Interviewer: The target is a peptidase inhibitor I78 family protein from Pseudomonas: MNNEEAKAALAKLIGCEYTEATKAEITKLTGRARVVGPTDASTMEIDESRIHVLAGGNGVITGFRFG

The starting antibody Fv, numbered sequentially along its heavy (H:) and light (L:) chains, is: VH: QVQLVQSGAEVKKPGSSVKVSCKASGGSISKSAIGWVRQAPGQGLEWVGSVVPRLGVINYARKFQGRVTITADKSSNIAYMELTSLRFEDTAVYYCARGMEERINGVDLFDVGDLDVWGQGTTVTVSS VL: QSALTQPPSASGSPGQSVTISCTGTYNDIRGDNYVSWYQQHAGKVPKLMIFEFSKRPSGVPDRFSGSKSGNTASLTVSGLQAEDEADYYCSSLADNLGRLVFGGGTKLTVL

Here is the predicted structure of the unmutated complex.
């Protein structure tokens, strides 16, 4: 699945609380192994398939980016 | 065509507060994020903070944490930014701007990083 | 904390191409995540020219193009015209908490 299809598969998570279980749910929905949570450090690696979870300070998911 | 219209220029004394309004027309502020960006005279753009009105998500730049309050009134379609304990270096044009709208499978996404509609700016001058 | 470094100025003659760089200043790959570019003419509000590294909003001419390589994003203005004289800012998220950062800006002069 491409990044637009992955974003569509994850849209239902918008407005939900980010928890430790959220990475596994994202992997299940997209088949993508690499997920960076809202407060996680990123690596230097360039990977267009890696999913970044955007959230507010309250942990509510607002969107997703790839790279 | 969405437009953002901001409140008029303000002249304030050090230590006072200012509250700038940002009214949207031609669209709802609930479909995107609203960001606040300032520009001091002769200087670059500086992000102040943002709100995602539908989700009640608010973020501030670390520099302004404790002095800025950003709110939104979805029913009137107005966002607000209030800056307190004003200093001379707070003299700037303050812009509100809308995050680019994106909707997938009937769900709005709120990526706050792409500001595609800008208000006209509100000049705030802090002088004694 | 993320910071975006731009050259303070750039210049070119009409019809030429000019490239403006935007480089992340620390070992966080946030510098090559979705970079946007804004144009600001003197006395005017900023205008979004490029988003997601290389995408153009409707109404932006295709002589404005964006690219990335490593932790550097680039804006290229081809077929340079007098009205392209403006300040240009890159932006990116500093983190996944939606905290936006701008580069210091580049003044583009058309000779």
């Amino acid at each position: 699945m491409n990044n637009e299809e992955a974003k569509a598969a994850l849209a239902k998570l918008i407005g939900c609380e980010y928890t430790e279980a959220t990475k596994a749910e994202i992997t299940k929905l997209t088949g993508r192994a690499r997920v960076v949570g809202p407060t996680d450090a990123s690596t230097m690696e360039i990977d267009e398939s890696r999913i970044h979870v955007l959230a507010g300070g309250n942990g509510v998911i607002t969107g997703f980016r790839f790279g | 065509q969405v437009q953002l219209v901001q409140s008029g220029a303000e002249v304030k004394k050090p230590g006072s507060s200012v509250k700038v309004s940002c009214k949207a027309s031609g669209g709802s502020i609930s479909k995107s994020a609203i960001g606040w960006v300032r520009q001091a005279p002769g200087q670059g753009l500086e992000w102040v903070g943002s709100v995602v009105p539908r989700l009640g998500v608010i973020n501030y730049a670390r520099k302004f944490q404790g002095r800025v309050t950003i709110t939104a009134d979805k029913s009137s379609n107005i966002a607000y930014m209030e800056l307190t304990s004003l200093r001379f270096e707070d003299t700037a044009v303050y812009y509100c701007a809308r995050g680019m709208e994106e909707r997938i499978n009937g769900v709005d996404l709120f990526d706050v990083g792409d500001l595609d509609v800008w208000g006209q700016g509100t000049t705030v001058t802090v002088s004694s | 904390q993320s910071a975006l470094t731009q050259p303070p100025s750039a210049s070119g003659s009409p019809g030429q191409s000019v490239t403006i760089s935007c480089t992340g200043t620390y070992n966080d790959i946030r510098g090559d995540n979705y970079v946007s570019w804004y144009q600001q003419h003197a006395g005017k509000v900023p205008k979004l020219m490029i988003f997601e590294f290389s995408k153009r909003p409707s109404g932006v001419p295709d002589r404005f193009s964006g690219s990335k390589s490593g932790n550097t994003a680039s804006l290229t203005v081809s077929g340079l015209q007098a009205e392209d004289e403006a300040d240009y800012y890159c932006s990116s998220l500093a983190d996944n908490l939606g905290r936006l950062v701008f580069g210091g800006g580049t003044k583009l002069t058309v000779l």

Designer: All structures and outcomes here are computed predictions, with no experimental check.

Interviewer: What does H:G56→N/H:L109→F do?

Designer: It is predicted to be advantageous and becomes the baseline. In CDR-H3, H:L109 lies against target K7 and I14. Phenylalanine keeps both and also reaches target A11 and F64, so its broader ring plausibly fills this largely hydrophobic patch better. H:56, in CDR-H2, only grazes target N58 before and after, though its contribution can't be separated.

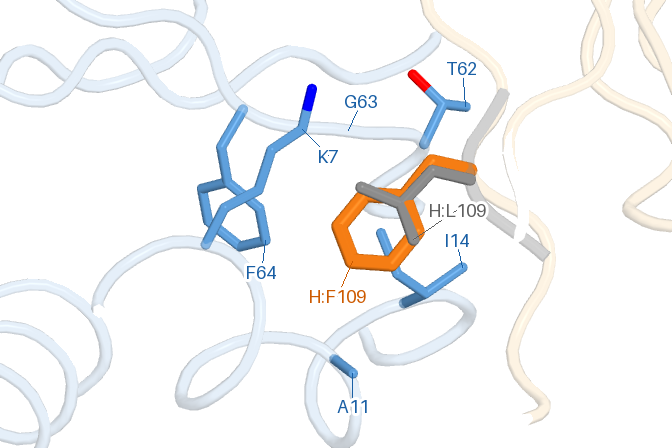
H:L109→F, with the old side chain gray, the new one orange, and target residues including K7, A11, I14 and F64 blue. Only one of the repeated predictions is pictured each time, with dashes for its possible hydrogen bonds; the text follows the consensus of the predictions, so the two can differ.

Interviewer: How about H:L55→N/H:D108→I/L:R30→Y?

Designer: Predicted binding is far weaker, so the baseline stays. The mutant can't be placed reliably on the target, leaving only the old contacts to reason from. H:D108 and L:R30 merely brush the surface, whereas H:L55 in CDR-H2 rests on target G15, V60 and T62. Putting a polar amide in that nonpolar contact is a likely cost.

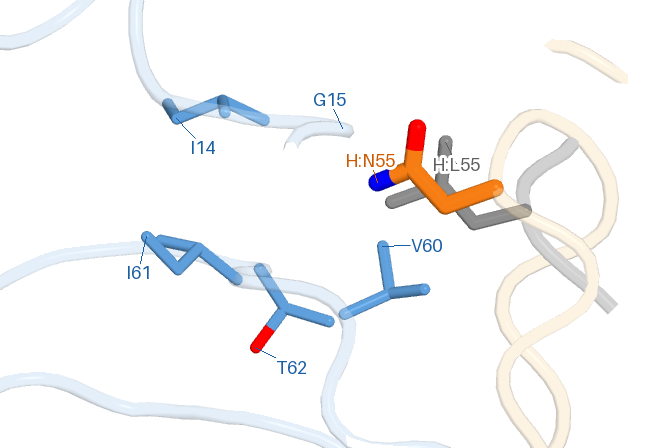
H:L55→N beside target G15, V60 and T62.

Interviewer: And H:V52→L/H:F109→W?

Designer: That is a predicted loss, and neither replacement is kept. H:L52 in CDR-H2 makes fuller contact with target T62, and the tryptophan trades target A11 for G63. Meanwhile H:L55 leaves target G15 and V60, and H:F110 leaves target I14. The added bulk may push these neighbours off their sites.

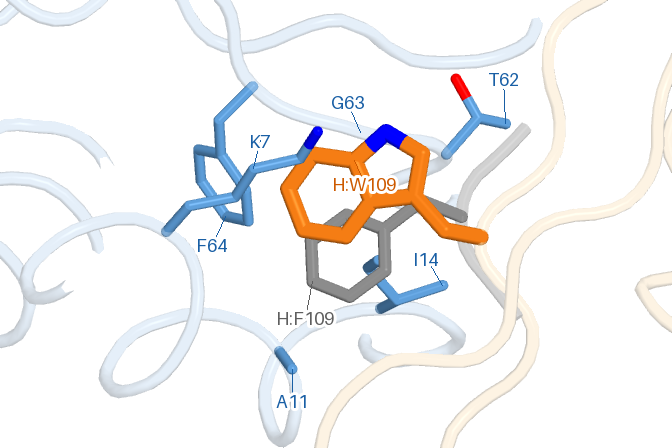
H:F109→W among target K7, A11, I14, G63 and F64.

Interviewer: What happens with H:F110→Y/L:Y26→F/L:G31→F?

Designer: Computed binding goes up, and all three carry forward. H:Y110 preserves the phenylalanine's contact with target I14 and its main-chain hydrogen bond to target T62. In CDR-L1, positions that had no consistent contact now skim the target, L:F26 at M44 and L:F31 at I46. A little extra hydrophobic contact may help, but these touches don't clearly explain the gain.

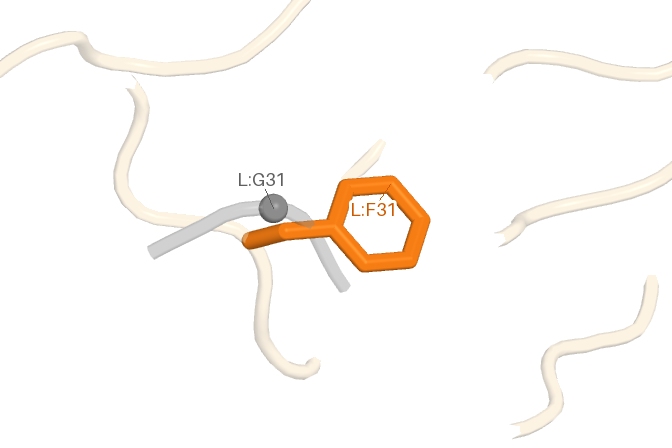
L:G31→F, with no target residue near enough to draw.

Interviewer: What about L:F26→Y/L:R30→A?

Designer: It is predicted to be tolerated, with essentially no change, and the baseline stands. The restored tyrosine settles against target M44, and L:A30 brushes target S42, where the arginine had no stable partner. Elsewhere, H:D111 loses its salt bridge to target R65. These changes may offset each other.

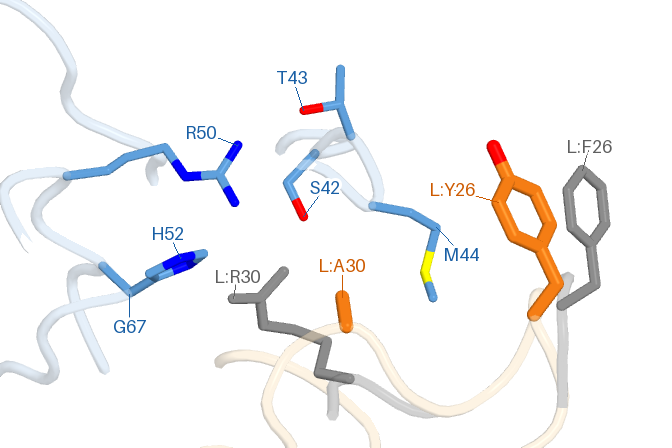
L:R30→A and L:F26→Y near target S42, T43 and M44.

Interviewer: How does L:N33→D/L:Y34→F fare?

Designer: Predicted affinity decreases sharply, and the mutant is dropped. In the baseline, both CDR-L1 residues hydrogen-bond to the backbone of target F66, and L:N33 also bonds to target E48. All those bonds disappear, although L:F34 lies against target H52, R65, F66 and G67. Both new side chains lack a hydrogen-bond donor, and aspartate may repel target E48, so wider packing apparently can't compensate.

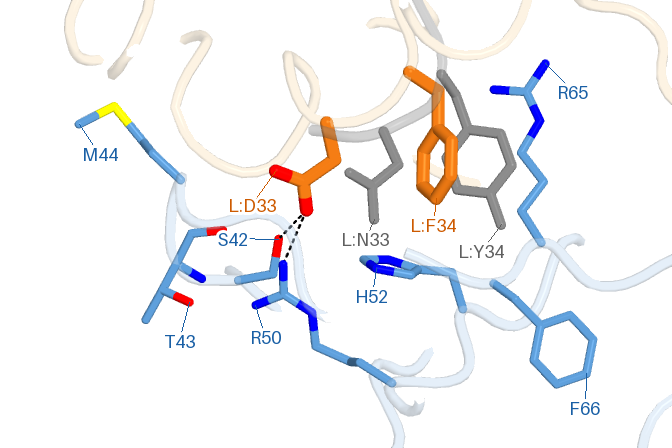
L:Y34→F and L:N33→D near target H52, R65 and F66, with the old binder laid onto the new pose.

Interviewer: And H:V52→N/L:Y34→W?

Designer: A large predicted loss, so the baseline holds. Tryptophan stays against target R65 and reaches L54, but lacks the tyrosine's bond to the target F66 backbone. H:52 gives up its faint touch on target T62, and H:L55 and H:V107 lose contacts too. Both replacements of L:Y34 remove its hydroxyl, which suggests that group matters, though neither comes alone.

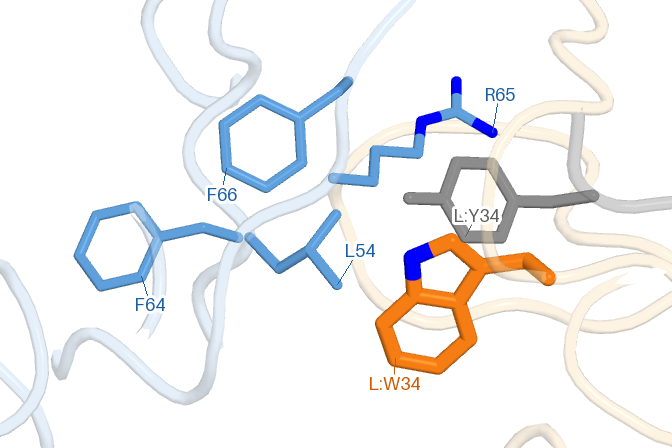
L:Y34→W beside target L54, R65 and F66.

Interviewer: What comes of H:D111→S/L:N96→E?

Designer: Computed binding goes down steeply, and both are discarded. Uncharged serine can't keep the salt bridge from H:D111 to target R65. In CDR-L3, L:N96 hydrogen-bonds to target H52 and the backbones of G37 and A55, while nestling against P38 and L54. Glutamate retains only target P38, probably being too long, and wrongly equipped for those bonds. Either replacement could account for the drop.

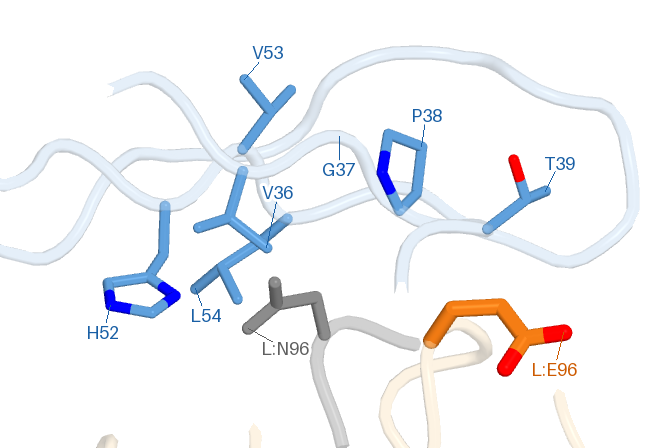
L:N96→E with target G37, P38, H52 and L54.

Interviewer: What about H:S30→D/H:R103→V/H:D108→F?

Designer: Predicted binding is weaker, and the baseline is unchanged. H:30 in CDR-H1 and H:103 in CDR-H3 make no lasting target contact in either form, and H:108 only skims target I14. H:N105 loses a hydrogen bond to the backbone of target A8, perhaps through a change in loop shape, but the replaced residues' own contacts don't explain the result.

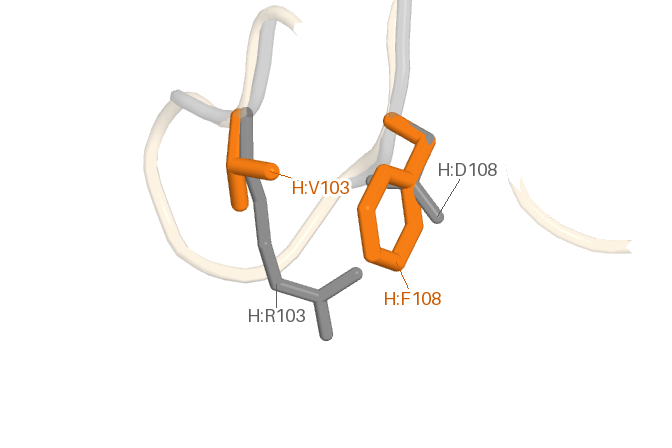
H:D108→F and H:R103→V, with no target residue within drawing range.

Interviewer: How does H:N59→L/H:V107→W/L:N96→F turn out?

Designer: It is predicted to be severely damaging and isn't adopted. Leucine at H:59, in CDR-H2, loses the asparagine's hydrogen bond to the target G57 backbone. H:W107 keeps the valine's contact with target A11 but not I14, and L:F96 disengages. The whole pose shifts, taking H:E102 and H:I104 off target K7. Large rings may not fit where compact side chains sat.

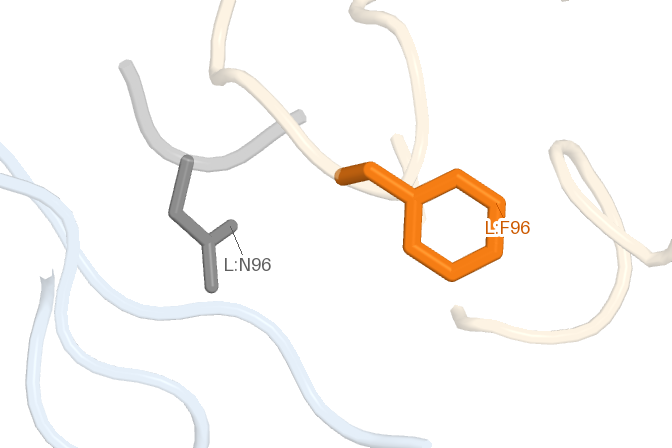
L:N96→F, with the old binder laid onto the new pose and no target residue close enough to show.

Interviewer: And H:F109→I/L:L97→M?

Designer: Predicted affinity decreases, so neither stays. Isoleucine holds only target I14, giving up K7, A11 and F64, and neighbouring H:Y110 loses its main-chain bond to target T62. A shorter, branched side chain seems unable to span the patch. In CDR-L3, methionine keeps target P38 and exchanges T39 for G56, which may also contribute.

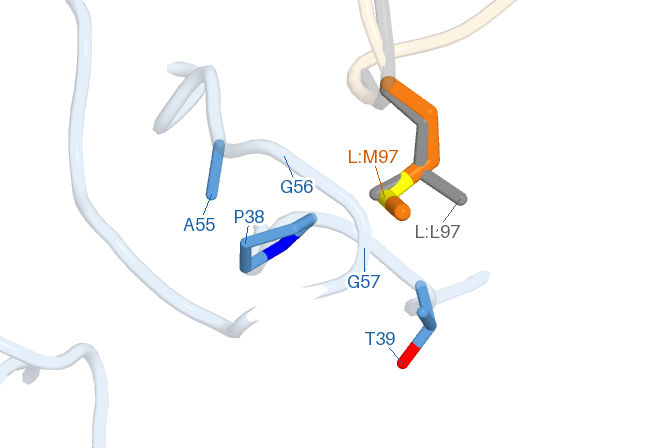
L:L97→M near target P38, T39 and G56.

Interviewer: What does H:E102→T/L:L93→Y give?

Designer: It gives a large predicted loss and is set aside. Threonine removes the charge that pairs H:E102, in CDR-H3, with target K7. In CDR-L3, tyrosine touches target L54 and R65 just as leucine does, yet the bridge from H:D111 to target R65 also goes. Lost charge pairing is a plausible cause, perhaps compounded by crowding from the ring.

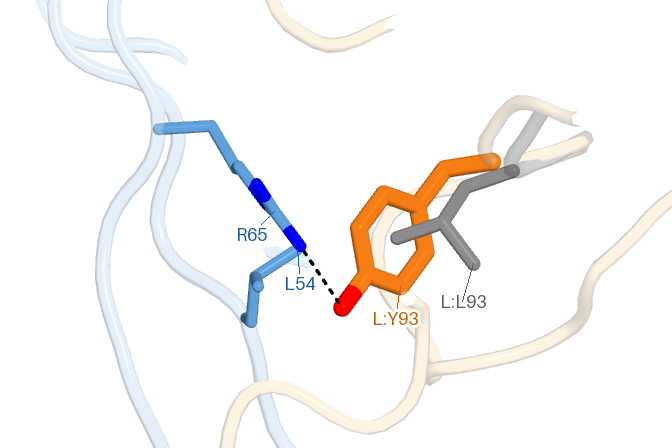
L:L93→Y beside target L54 and R65.

Interviewer: How about H:G99→T/H:D108→F?

Designer: Predicted binding is stronger, making this the baseline. H:99, at the base of CDR-H3, has no regular target contact either way, and H:108 still just grazes target I14. The differences lie elsewhere: H:D111 switches its salt bridge from target R65 to K7 and meets G63, while H:N56 gains a backbone hydrogen bond with target N58. H:Y110 releases target I14, and L:N33 releases target E48. The loop may be settling differently. H:D108→F also occurs in a mutant with weaker predicted binding, so its companions seem to matter.

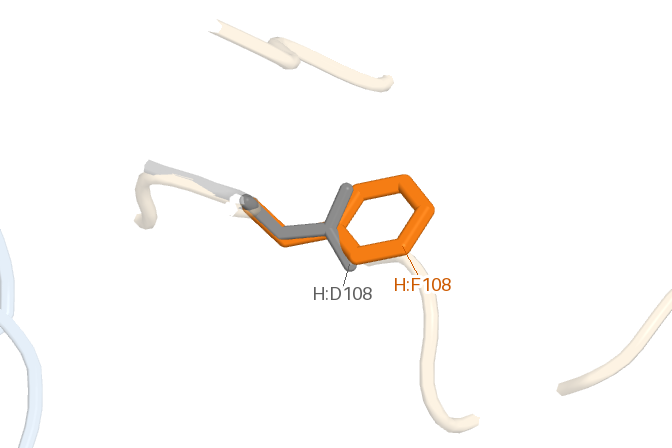
H:D108→F, with no target residue near enough to appear.

Interviewer: What happens with H:F109→N/L:L93→M?

Designer: Computed binding falls a long way, and the baseline remains. Small, polar asparagine only brushes the patch that phenylalanine covers, missing target A11 and F64. H:E102 and H:D111 both lose their bridges to target K7, the latter returning to target R65. Methionine adds target L54 to the leucine's R65 contact, evidently without making up the difference.

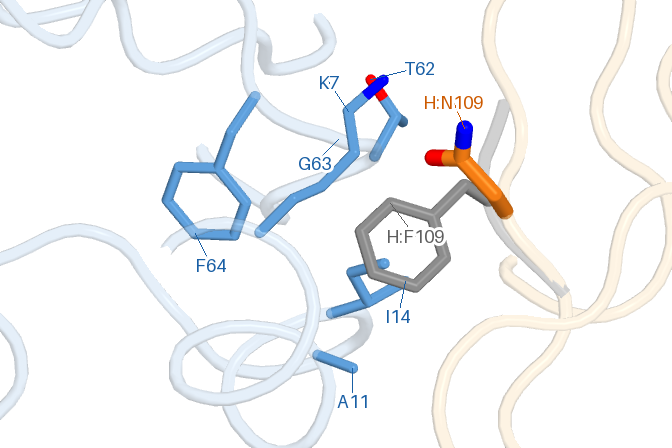
H:F109→N among target K7, I14, T62, G63 and F64.

Interviewer: And H:F109→H/L:L93→I?

Designer: This mutant is predicted to be very damaging and isn't kept. Histidine reaches target K7, A11 and I14 but not F64, suggesting that a smaller, more polar ring is a poor substitute. L:I93 still meets target R65, while H:N56, H:N105 and L:R30 lose hydrogen bonds to the target. Either replacement could be responsible.

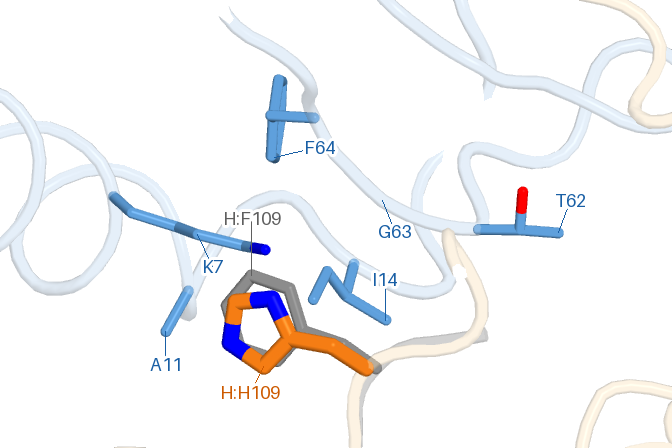
H:F109→H with target K7, A11, I14 and F64.

Interviewer: Which design is best overall?

Designer: The one carrying H:G56→N/H:G99→T/H:D108→F/H:L109→F/H:F110→Y/L:Y26→F/L:G31→F. Its predicted binding is far stronger than the starting antibody's, and its interface is modelled with confidence: VH: QVQLVQSGAEVKKPGSSVKVSCKASGGSISKSAIGWVRQAPGQGLEWVGSVVPRLNVINYARKFQGRVTITADKSSNIAYMELTSLRFEDTAVYYCARTMEERINGVFFYDVGDLDVWGQGTTVTVSS VL: QSALTQPPSASGSPGQSVTISCTGTFNDIRFDNYVSWYQQHAGKVPKLMIFEFSKRPSGVPDRFSGSKSGNTASLTVSGLQAEDEADYYCSSLADNLGRLVFGGGTKLTVL

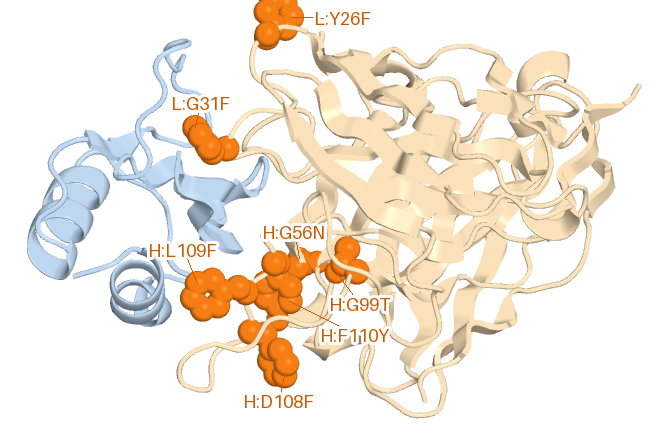
The final complex, with the target pale blue, the binder pale orange and side chains that differ from the start as orange spheres.

Interviewer: So what does this target want from a binder?

Designer: The predictions favor a hydrophobic CDR-H3 lying along the target's helix, with H:I104 and H:V107 accompanying phenylalanine at H:109. Of the side chains tried there, only phenylalanine reaches both target A11 and F64, although none is tested alone. They also favor acidic H:E102 and H:D111 facing target K7 or R65, and the H:110 backbone bonded to target T62.

Around that core, they favor aliphatic H:L55 and H:V57 on target V60 and T62, leucines at L:93 and L:97 against target R65 and P38, and compact, polar L:N96 beside target P38, L54 and A55. L:N33 and L:Y34 look worth keeping, though their hydrogen bonds belong to earlier baselines. The things to avoid appear to be polar residues in the hydrophobic contacts, removal of salt bridges or hydrogen-bond donors, and bulkier rings at sites already filled.